Side-chain substitutions in a minibinder against a DNA polymerase III epsilon subunit-like protein

The target is a DNA polymerase III epsilon subunit-like protein from Dongia.

Target sequence: MKMPDSKSHTYCFLDIEVDGPDPGRHSMLGFGCAAYDEDGREIGSFARNLLPLPGAGRSEKTMHFWATQPEAWAFINANQVEPASAMADFVAWTESLPAPRVLCCHPIIFDAFWLDWYLRRFVDQRVLQGPFDVASPFAGAGIDVGSYARAAAGLPPGSGYAHYPTGFTAGINHSHDPLDDARGHAVLFFNARRALSGLRRSGLAALFQGGFRNIS

Starting binder sequence: MPDPNDPNDRVLSPEKVDALFKGAAAIMAHGKATGNPELIPAKLEEFFKAIEEAGDASPEEMEAFAQKVIAQ

This is the structural model for those sequences.
């Protein structure tokens, strides 16, 4: 098995807003992506609000949620652009970032599923490059930020933001802007990574000293 | 094939979206104005449940549901 290159990765944290569960039948209303280097420093950001897909509708159940969030609804409907332009501009923006680029979401199966549909439809790209070696802004399978945080904190699969240690979520501010939510996912990831790295160092030391100890 | 009995498959016309948002806003405003903001989530849930149970509520029915929830 060939080991991955040890060089720096760009971590691209994505958050989306939608008006229903099914891409195509419903629309992605907007999204934000915040890019970070290995030191957790933000090195770029991208956000767009999108016009609905022609012929798509709005799910009643999803619109019940939006009706409780009038400021968020006003935000996501402002300055809307064509989906095709948004996808072309997004790909161009990702190309300005250092490769390899890793897609990070919470959870990845939701945001990446929607982004993949739009990339395929409008720019003939995919979120997943392999094993088919297709065109993609990203490398690898991506990172599910929730799974990473749960592993670092020893939490079961059903855990989420309400259950993460306060040290993981310290500094997260949510707003009407999906870009800020994407930044929140980055805070969570890097806090979890720092904690996990500390645990591994203590675990290695304990193995050579004849015992295992928790670290802080 | 959309299933009109599944709330995720229902597509709201612009007029129904407007009525939905107005009803929710009225419930939120009333809870704040009467000093009972903690009751807003349950009242919104009752409002949304009434819309779902009606199946194809008109804008006028949505308004009536909101007023009924407020009157309680």
């Amino acid at each position: 098995m060939k080991m991955p290159d040890s060089k720096s990765h760009t971590y691209c944290f994505l958050d989306i807003e939608v008006d229903g569960p099914d891409p195509g039948r419903h629309s992605m209303l907007g999204f934000g992506c915040a890019a970070y280097d290995e030191d957790g420093r933000e090195i770029g950001s991208f956000a767009r609000n999108l016009l609905p897909l022609p012929g798509a509708g709005r799910s009643e159940k999803t619109m019940h949620f939006w009706a409780t969030q009038p400021e968020a609804w006003a935000f996501i409907n402002a300055n809307q652009v064509e989906p095709a332009s948004a996808m072309a501009d997004f790909v161009a923006w990702t190309e300005s970032l250092p490769a390899p680029r890793v897609l990070c979401c919470h959870p990845i199966i939701f945001d990446a599923f929607w982004l993949d549909w739009y990339l395929r439809r409008f720019v003939d790209q995919r979120v997943l490059q392999g094993p088919f070696d297709v065109a993609s802004p990203f490398a690898g399978a991506g990172i599910d930020v929730g799974s990473y945080a749960r592993a670092a904190a020893g939490l079961p699969p059903g855990s989420g933001y309400a259950h993460y240690p306060t040290g993981f979520t310290a500094g997260i501010n949510h707003s009407h802007d999906p870009l800020d939510d994407a930044r929140g996912h980055a805070v969570l990831f890097f806090n979890a990574r720092r904690a996990l790295s500390g645990l591994r160092r203590s675990g290695l030391a304990a193995l050579f000293q004849g015992g295992f100890r928790n670290i802080s | 094939m959309p299933d009109p009995n599944d709330p995720n498959d229902r597509v709201l016309s612009p007029e129904k979206v407007d009525a939905l948002f107005k009803g929710a806003a009225a419930i939120m405003a009333h809870g704040k104005a009467t000093g009972n903001p903690e009751l807003i989530p349950a009242k919104l849930e009752e409002f949304f449940k009434a819309i779902e149970e009606a199946g194809d509520a008109s804008p006028e029915e949505m308004e009536a549901f909101a007023q009924k929830v407020i009157a309680q």

All structures and changes in binding described here are computed predictions, not laboratory measurements.

The first design carries P7A/L12T in the binder's N-terminal loop. Pro7 forms a backbone hydrogen bond with target Glu60, while Leu12 forms one with target Arg58 and rests against Glu60 and Met63. Predicted binding is about the same, and the starting design remains the incumbent. Ala7 adds contact with target Lys61, and Thr12 packs against Arg58 instead. Both backbone bonds survive, which may explain the tolerance.

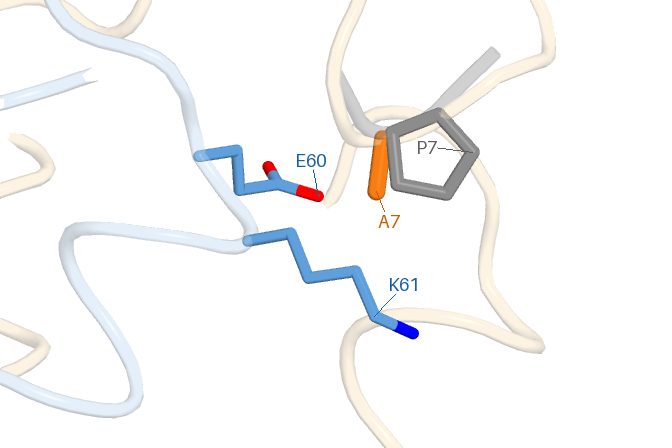
P7A beside target Glu60 and Lys61, with the old side chain in gray, the new one in orange and target residues in blue. Each close-up shows one of several predicted models, with close polar atoms joined by dashes; only those that persist from model to model count as bonds in the text.

R10K alters a loop arginine that meets target Glu60 through a salt bridge, packing and a backbone hydrogen bond. Computed binding holds level, and the substitution is not retained. Lys10 moves the backbone bond to target Arg58 but keeps the salt bridge, suggesting that either positive side chain serves.

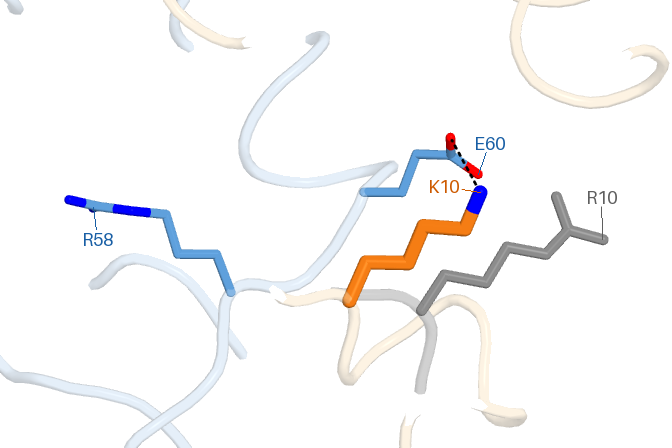
R10K with target Arg58 and Glu60.

K43R changes a lysine in the binder's second helix that has no lasting target contact. The predicted effect is neutral and the incumbent stands, presumably because Arg43 also stays off the interface.

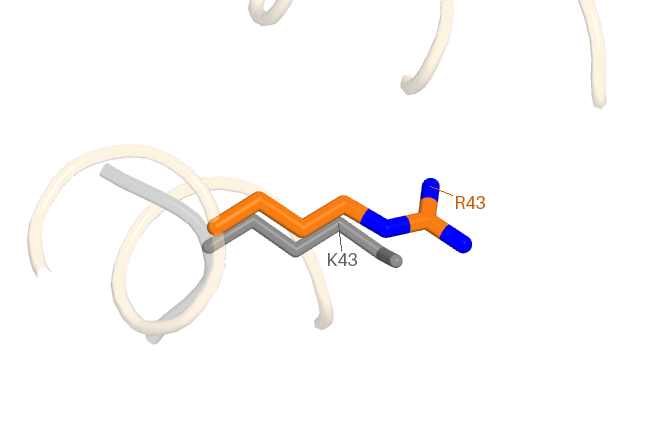
K43R, with no target residue near enough to draw.

In D9Y/L20M, the residues replaced are loop Asp9, salt-bridged to target Arg25, and first-helix Leu20, which lies against target Met63, His64 and Ala67. The modelled interaction gets stronger, and this design becomes the incumbent. Met20 keeps the leucine's partners, whereas Tyr9 spreads across target Pro21, Arg25 and His26. A broad ring may offer more here than a charge pair, although this design alone cannot apportion the credit.

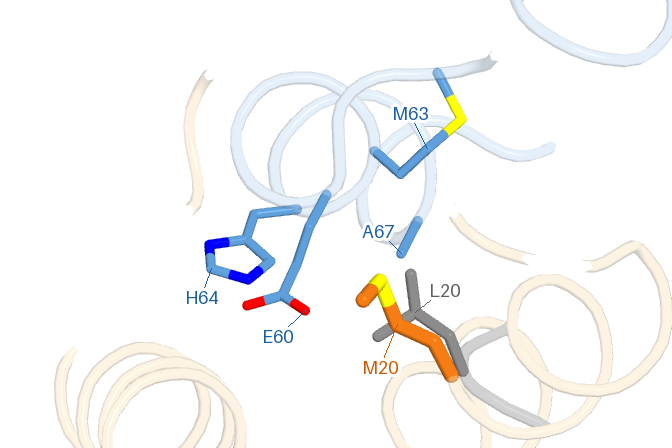
L20M with target Glu60, Met63, His64 and Ala67.

R10Y/F48K exchanges the arginine paired with target Glu60 and a second-helix phenylalanine seated on target His64, Ala67 and Thr68. The design is predicted to bind far worse and is discarded. Neither new residue can be placed reliably. Losing the salt bridge and putting a charge into a packed site are both plausible causes.

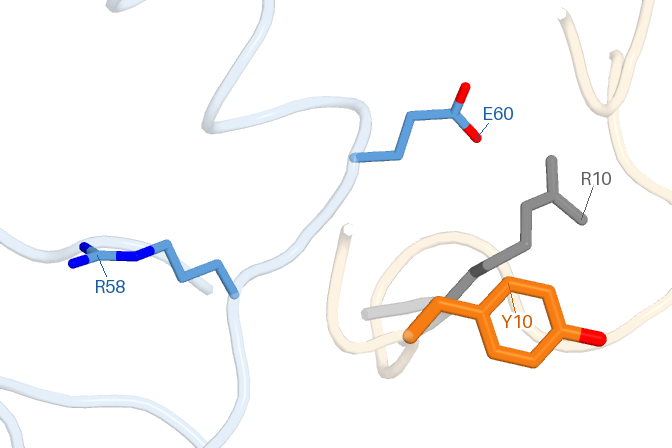
R10Y with target Arg58 and Glu60.

L12W/I51H involves the loop leucine beside target Arg58, Glu60 and Met63, and second-helix Ile51, which only grazes Glu60. Computed binding is essentially unchanged, as is the incumbent. Trp12 lies against all three target residues and hydrogen-bonds to the Arg58 backbone, while His51 remains peripheral. Position 12 apparently has room for a large ring.

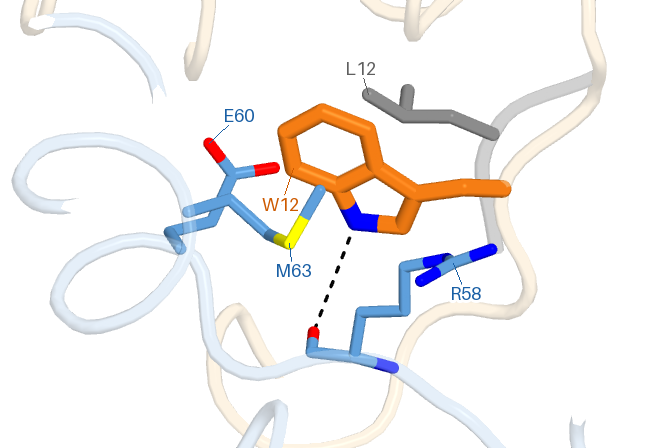
L12W with target Arg58, Glu60 and Met63, the old binder overlaid on the new pose.

F48I acts on the phenylalanine that covers target His64, Ala67 and Thr68. The predicted effect is positive, and the substitution joins D9Y/L20M in the incumbent. Ile48 keeps the same partners. Binder Met28 and Leu44 now reach target Pro70, and binder Glu52 hydrogen-bonds to target His64, although some packing on target Lys61 and Ala67 is lost elsewhere. A smaller, still hydrophobic side chain may let the helices settle more favorably.

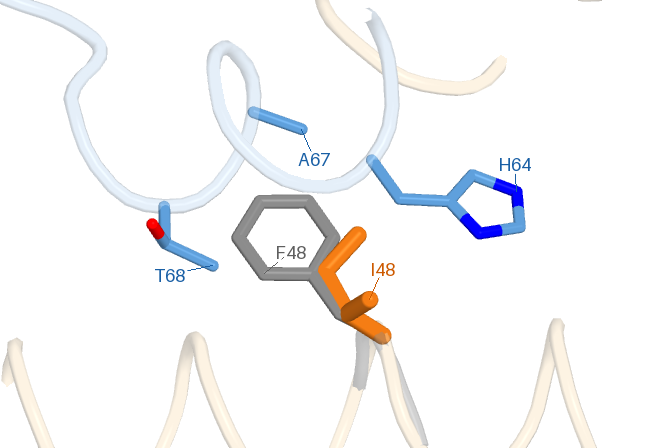
F48I with target His64, Ala67 and Thr68, the old binder overlaid on the new pose.

I51M replaces an isoleucine that now only brushes target His64. Computed binding goes down sharply, so Ile51 stays. Met51 touches His64 just as lightly, and the contacts do not explain the loss.

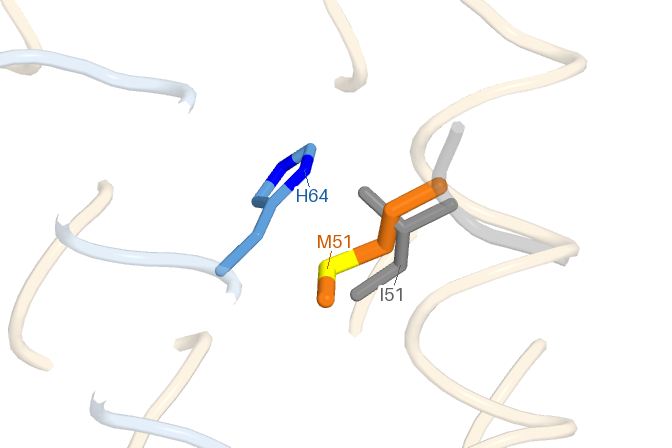
I51M with target His64.

The next design is L12V/I48N. Leu12 bonds to the backbone of target Arg58 and leans on Glu60, and Ile48 sits on target His64, Ala67 and Thr68. The modelled interaction gets much weaker, and neither substitution is kept. Val12 retains the backbone bond and touches target Arg58, Glu60 and Met63, but Asn48 reaches only His64. A polar amide probably suits this patch poorly, though the valine may share responsibility.

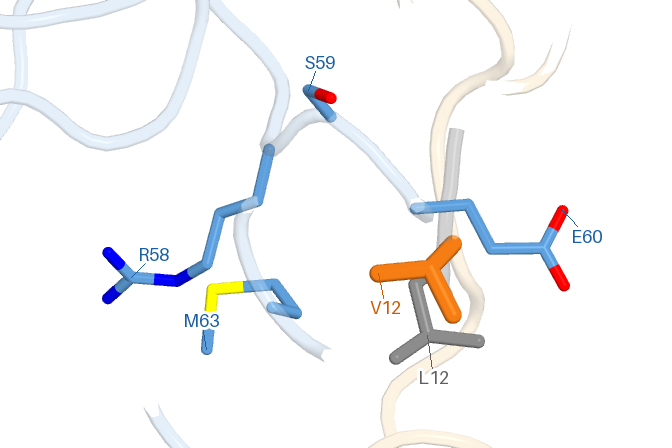
L12V with target Arg58, Ser59, Glu60 and Met63.

P2I/L44K changes loop Pro2, which touches target Arg25, and second-helix Leu44, which rests on target Thr68 and Pro70. The predicted effect is strongly negative, leaving the incumbent in place. Ile2 still touches Arg25. Lys44 hydrogen-bonds to the Thr68 backbone but leaves Pro70, and binder Ile48 loses target Ala67. The new bond may not repay the lost nonpolar packing.

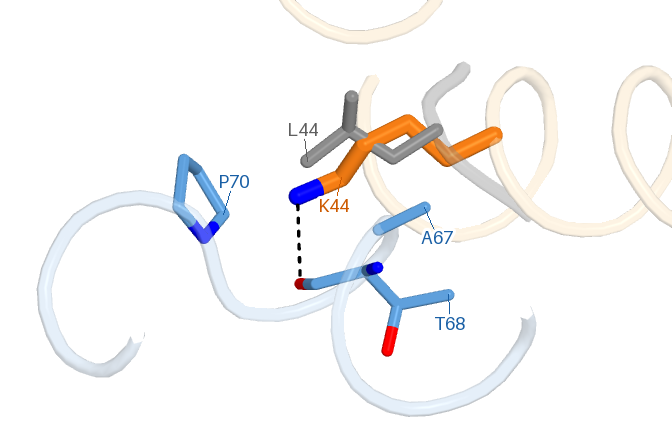
L44K with target Ala67, Thr68 and Pro70.

Y9D restores the original aspartate in place of a tyrosine that lies across target Pro21, Asp22, Arg25 and His26. This design is predicted to bind much worse, and Tyr9 is retained. Asp9 recovers the Arg25 salt bridge but none of the wider packing. Because Met20 is still present, the comparison points to the tyrosine as an important part of the earlier gain.

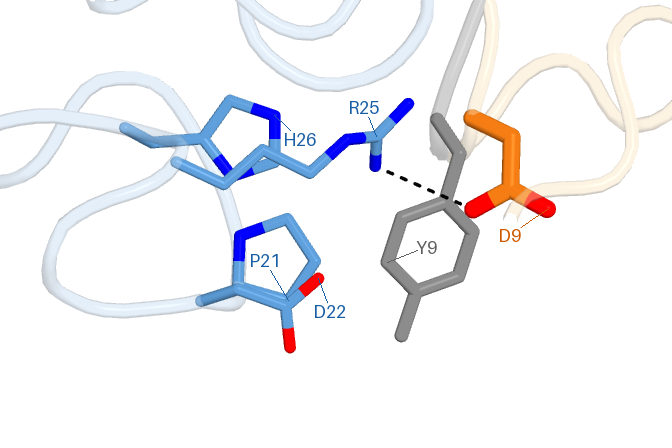
Y9D with target Pro21, Asp22, Arg25 and His26.

R10M/L12F replaces two loop residues that lean on target Glu60, with Arg10 supplying the salt bridge and Leu12 a backbone bond to target Arg58. Computed binding falls steeply, and the pair is dropped. The pose is too uncertain to assign new contacts. Since position 12 has accommodated tryptophan, losing the charge at position 10 is the likelier cause, but it is not isolated.

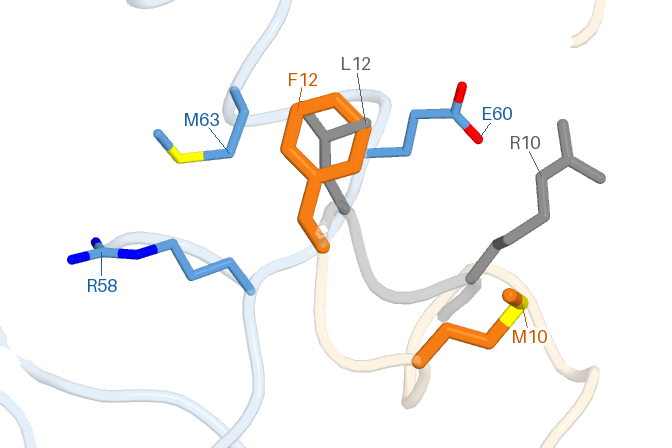
R10M/L12F with target Arg58, Glu60 and Met63.

P2I is next made alone, at the proline touching target Arg25. The modelled interaction is about as strong as before, and Pro2 stays. Ile2 makes the same contact, which implicates L44K in the loss predicted for P2I/L44K.

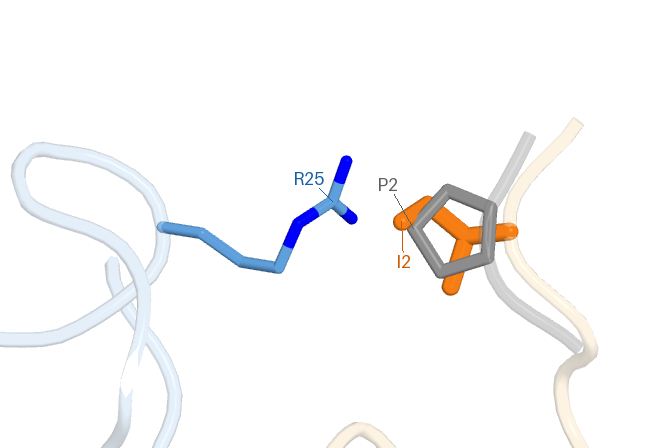
P2I with target Arg25.

L44Y puts an aromatic ring where leucine meets target Thr68 and Pro70. It is expected to hurt considerably and is not adopted. Tyr44 keeps both partners, but binder Met28 loses its contact with Pro70, so the larger ring may crowd the neighboring packing.

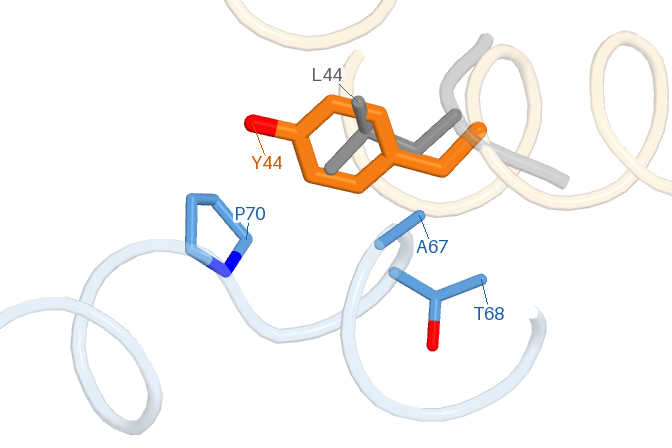
L44Y with target Ala67, Thr68 and Pro70.

V11D places a carboxylate where a loop valine touches target Gly57. Computed binding goes up, making this design the incumbent. Asp11 lies against target Gly57 and Arg58, forms a salt bridge with Arg25 and hydrogen-bonds to His26. Binder Tyr9 gains a backbone hydrogen bond to Arg25, while binder Pro2, Pro7 and Asn8 each give up a contact. The acid probably suits this basic region, providing a charge pair without sacrificing the tyrosine.

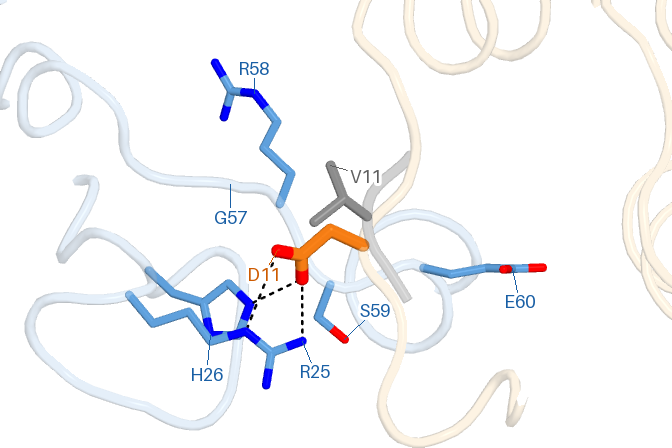
V11D with target Arg25, His26, Gly57, Arg58, Ser59 and Glu60.

P4S/L44Q alters loop Pro4, which has no persistent target contact, and the leucine on target Thr68 and Pro70. The design is predicted to bind worse and is set aside. Ser4 stays off the interface, Gln44 only skims target Ala67, Thr68 and Pro70, and binder Ile48 loses Thr68. Looser packing around the polar glutamine is the likelier explanation, though the substitutions are not separated.

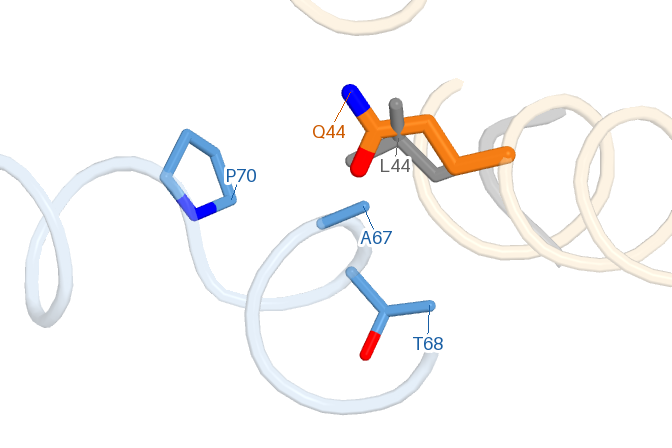
L44Q with target Ala67, Thr68 and Pro70.

The best design overall carries D9Y/V11D/L20M/F48I. Its interface is modelled with confidence, and it is predicted to bind far better than the starting binder.

Final binder sequence: MPDPNDPNYRDLSPEKVDAMFKGAAAIMAHGKATGNPELIPAKLEEFIKAIEEAGDASPEEMEAFAQKVIAQ

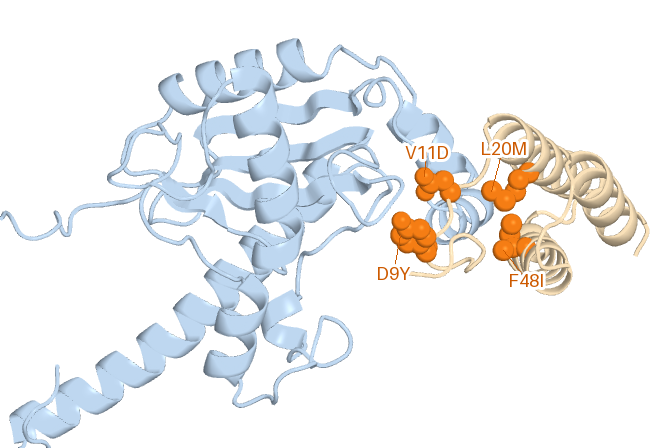
The final complex, with the target in pale blue, the binder in pale orange and side chains that differ from the start as orange spheres.

In the binder's loop, the predictions favor tyrosine at position 9 against target Arg25, aspartate at 11 facing target Arg25 and His26, and arginine or lysine at 10 paired with target Glu60. Position 12 bonds to the backbone of target Arg58 and appears less particular about its side chain.

On the helices, they favor hydrophobic coverage of the target from Met63 to Trp73. Binder Met20 and Phe21 share target Met63 and Ala67, binder Met28 meets target Pro70, and binder Glu52 adds a hydrogen bond to target His64, although none of these is varied alone. Medium-sized aliphatic residues fare best around target Thr68, with leucine at binder position 44 and isoleucine at 48. The predictions argue against aspartate at 9, tyrosine at 44 and methionine at 51. Less directly, through paired substitutions, they also argue against charged or polar residues at 44 and 48 and against removing the positive charge at 10.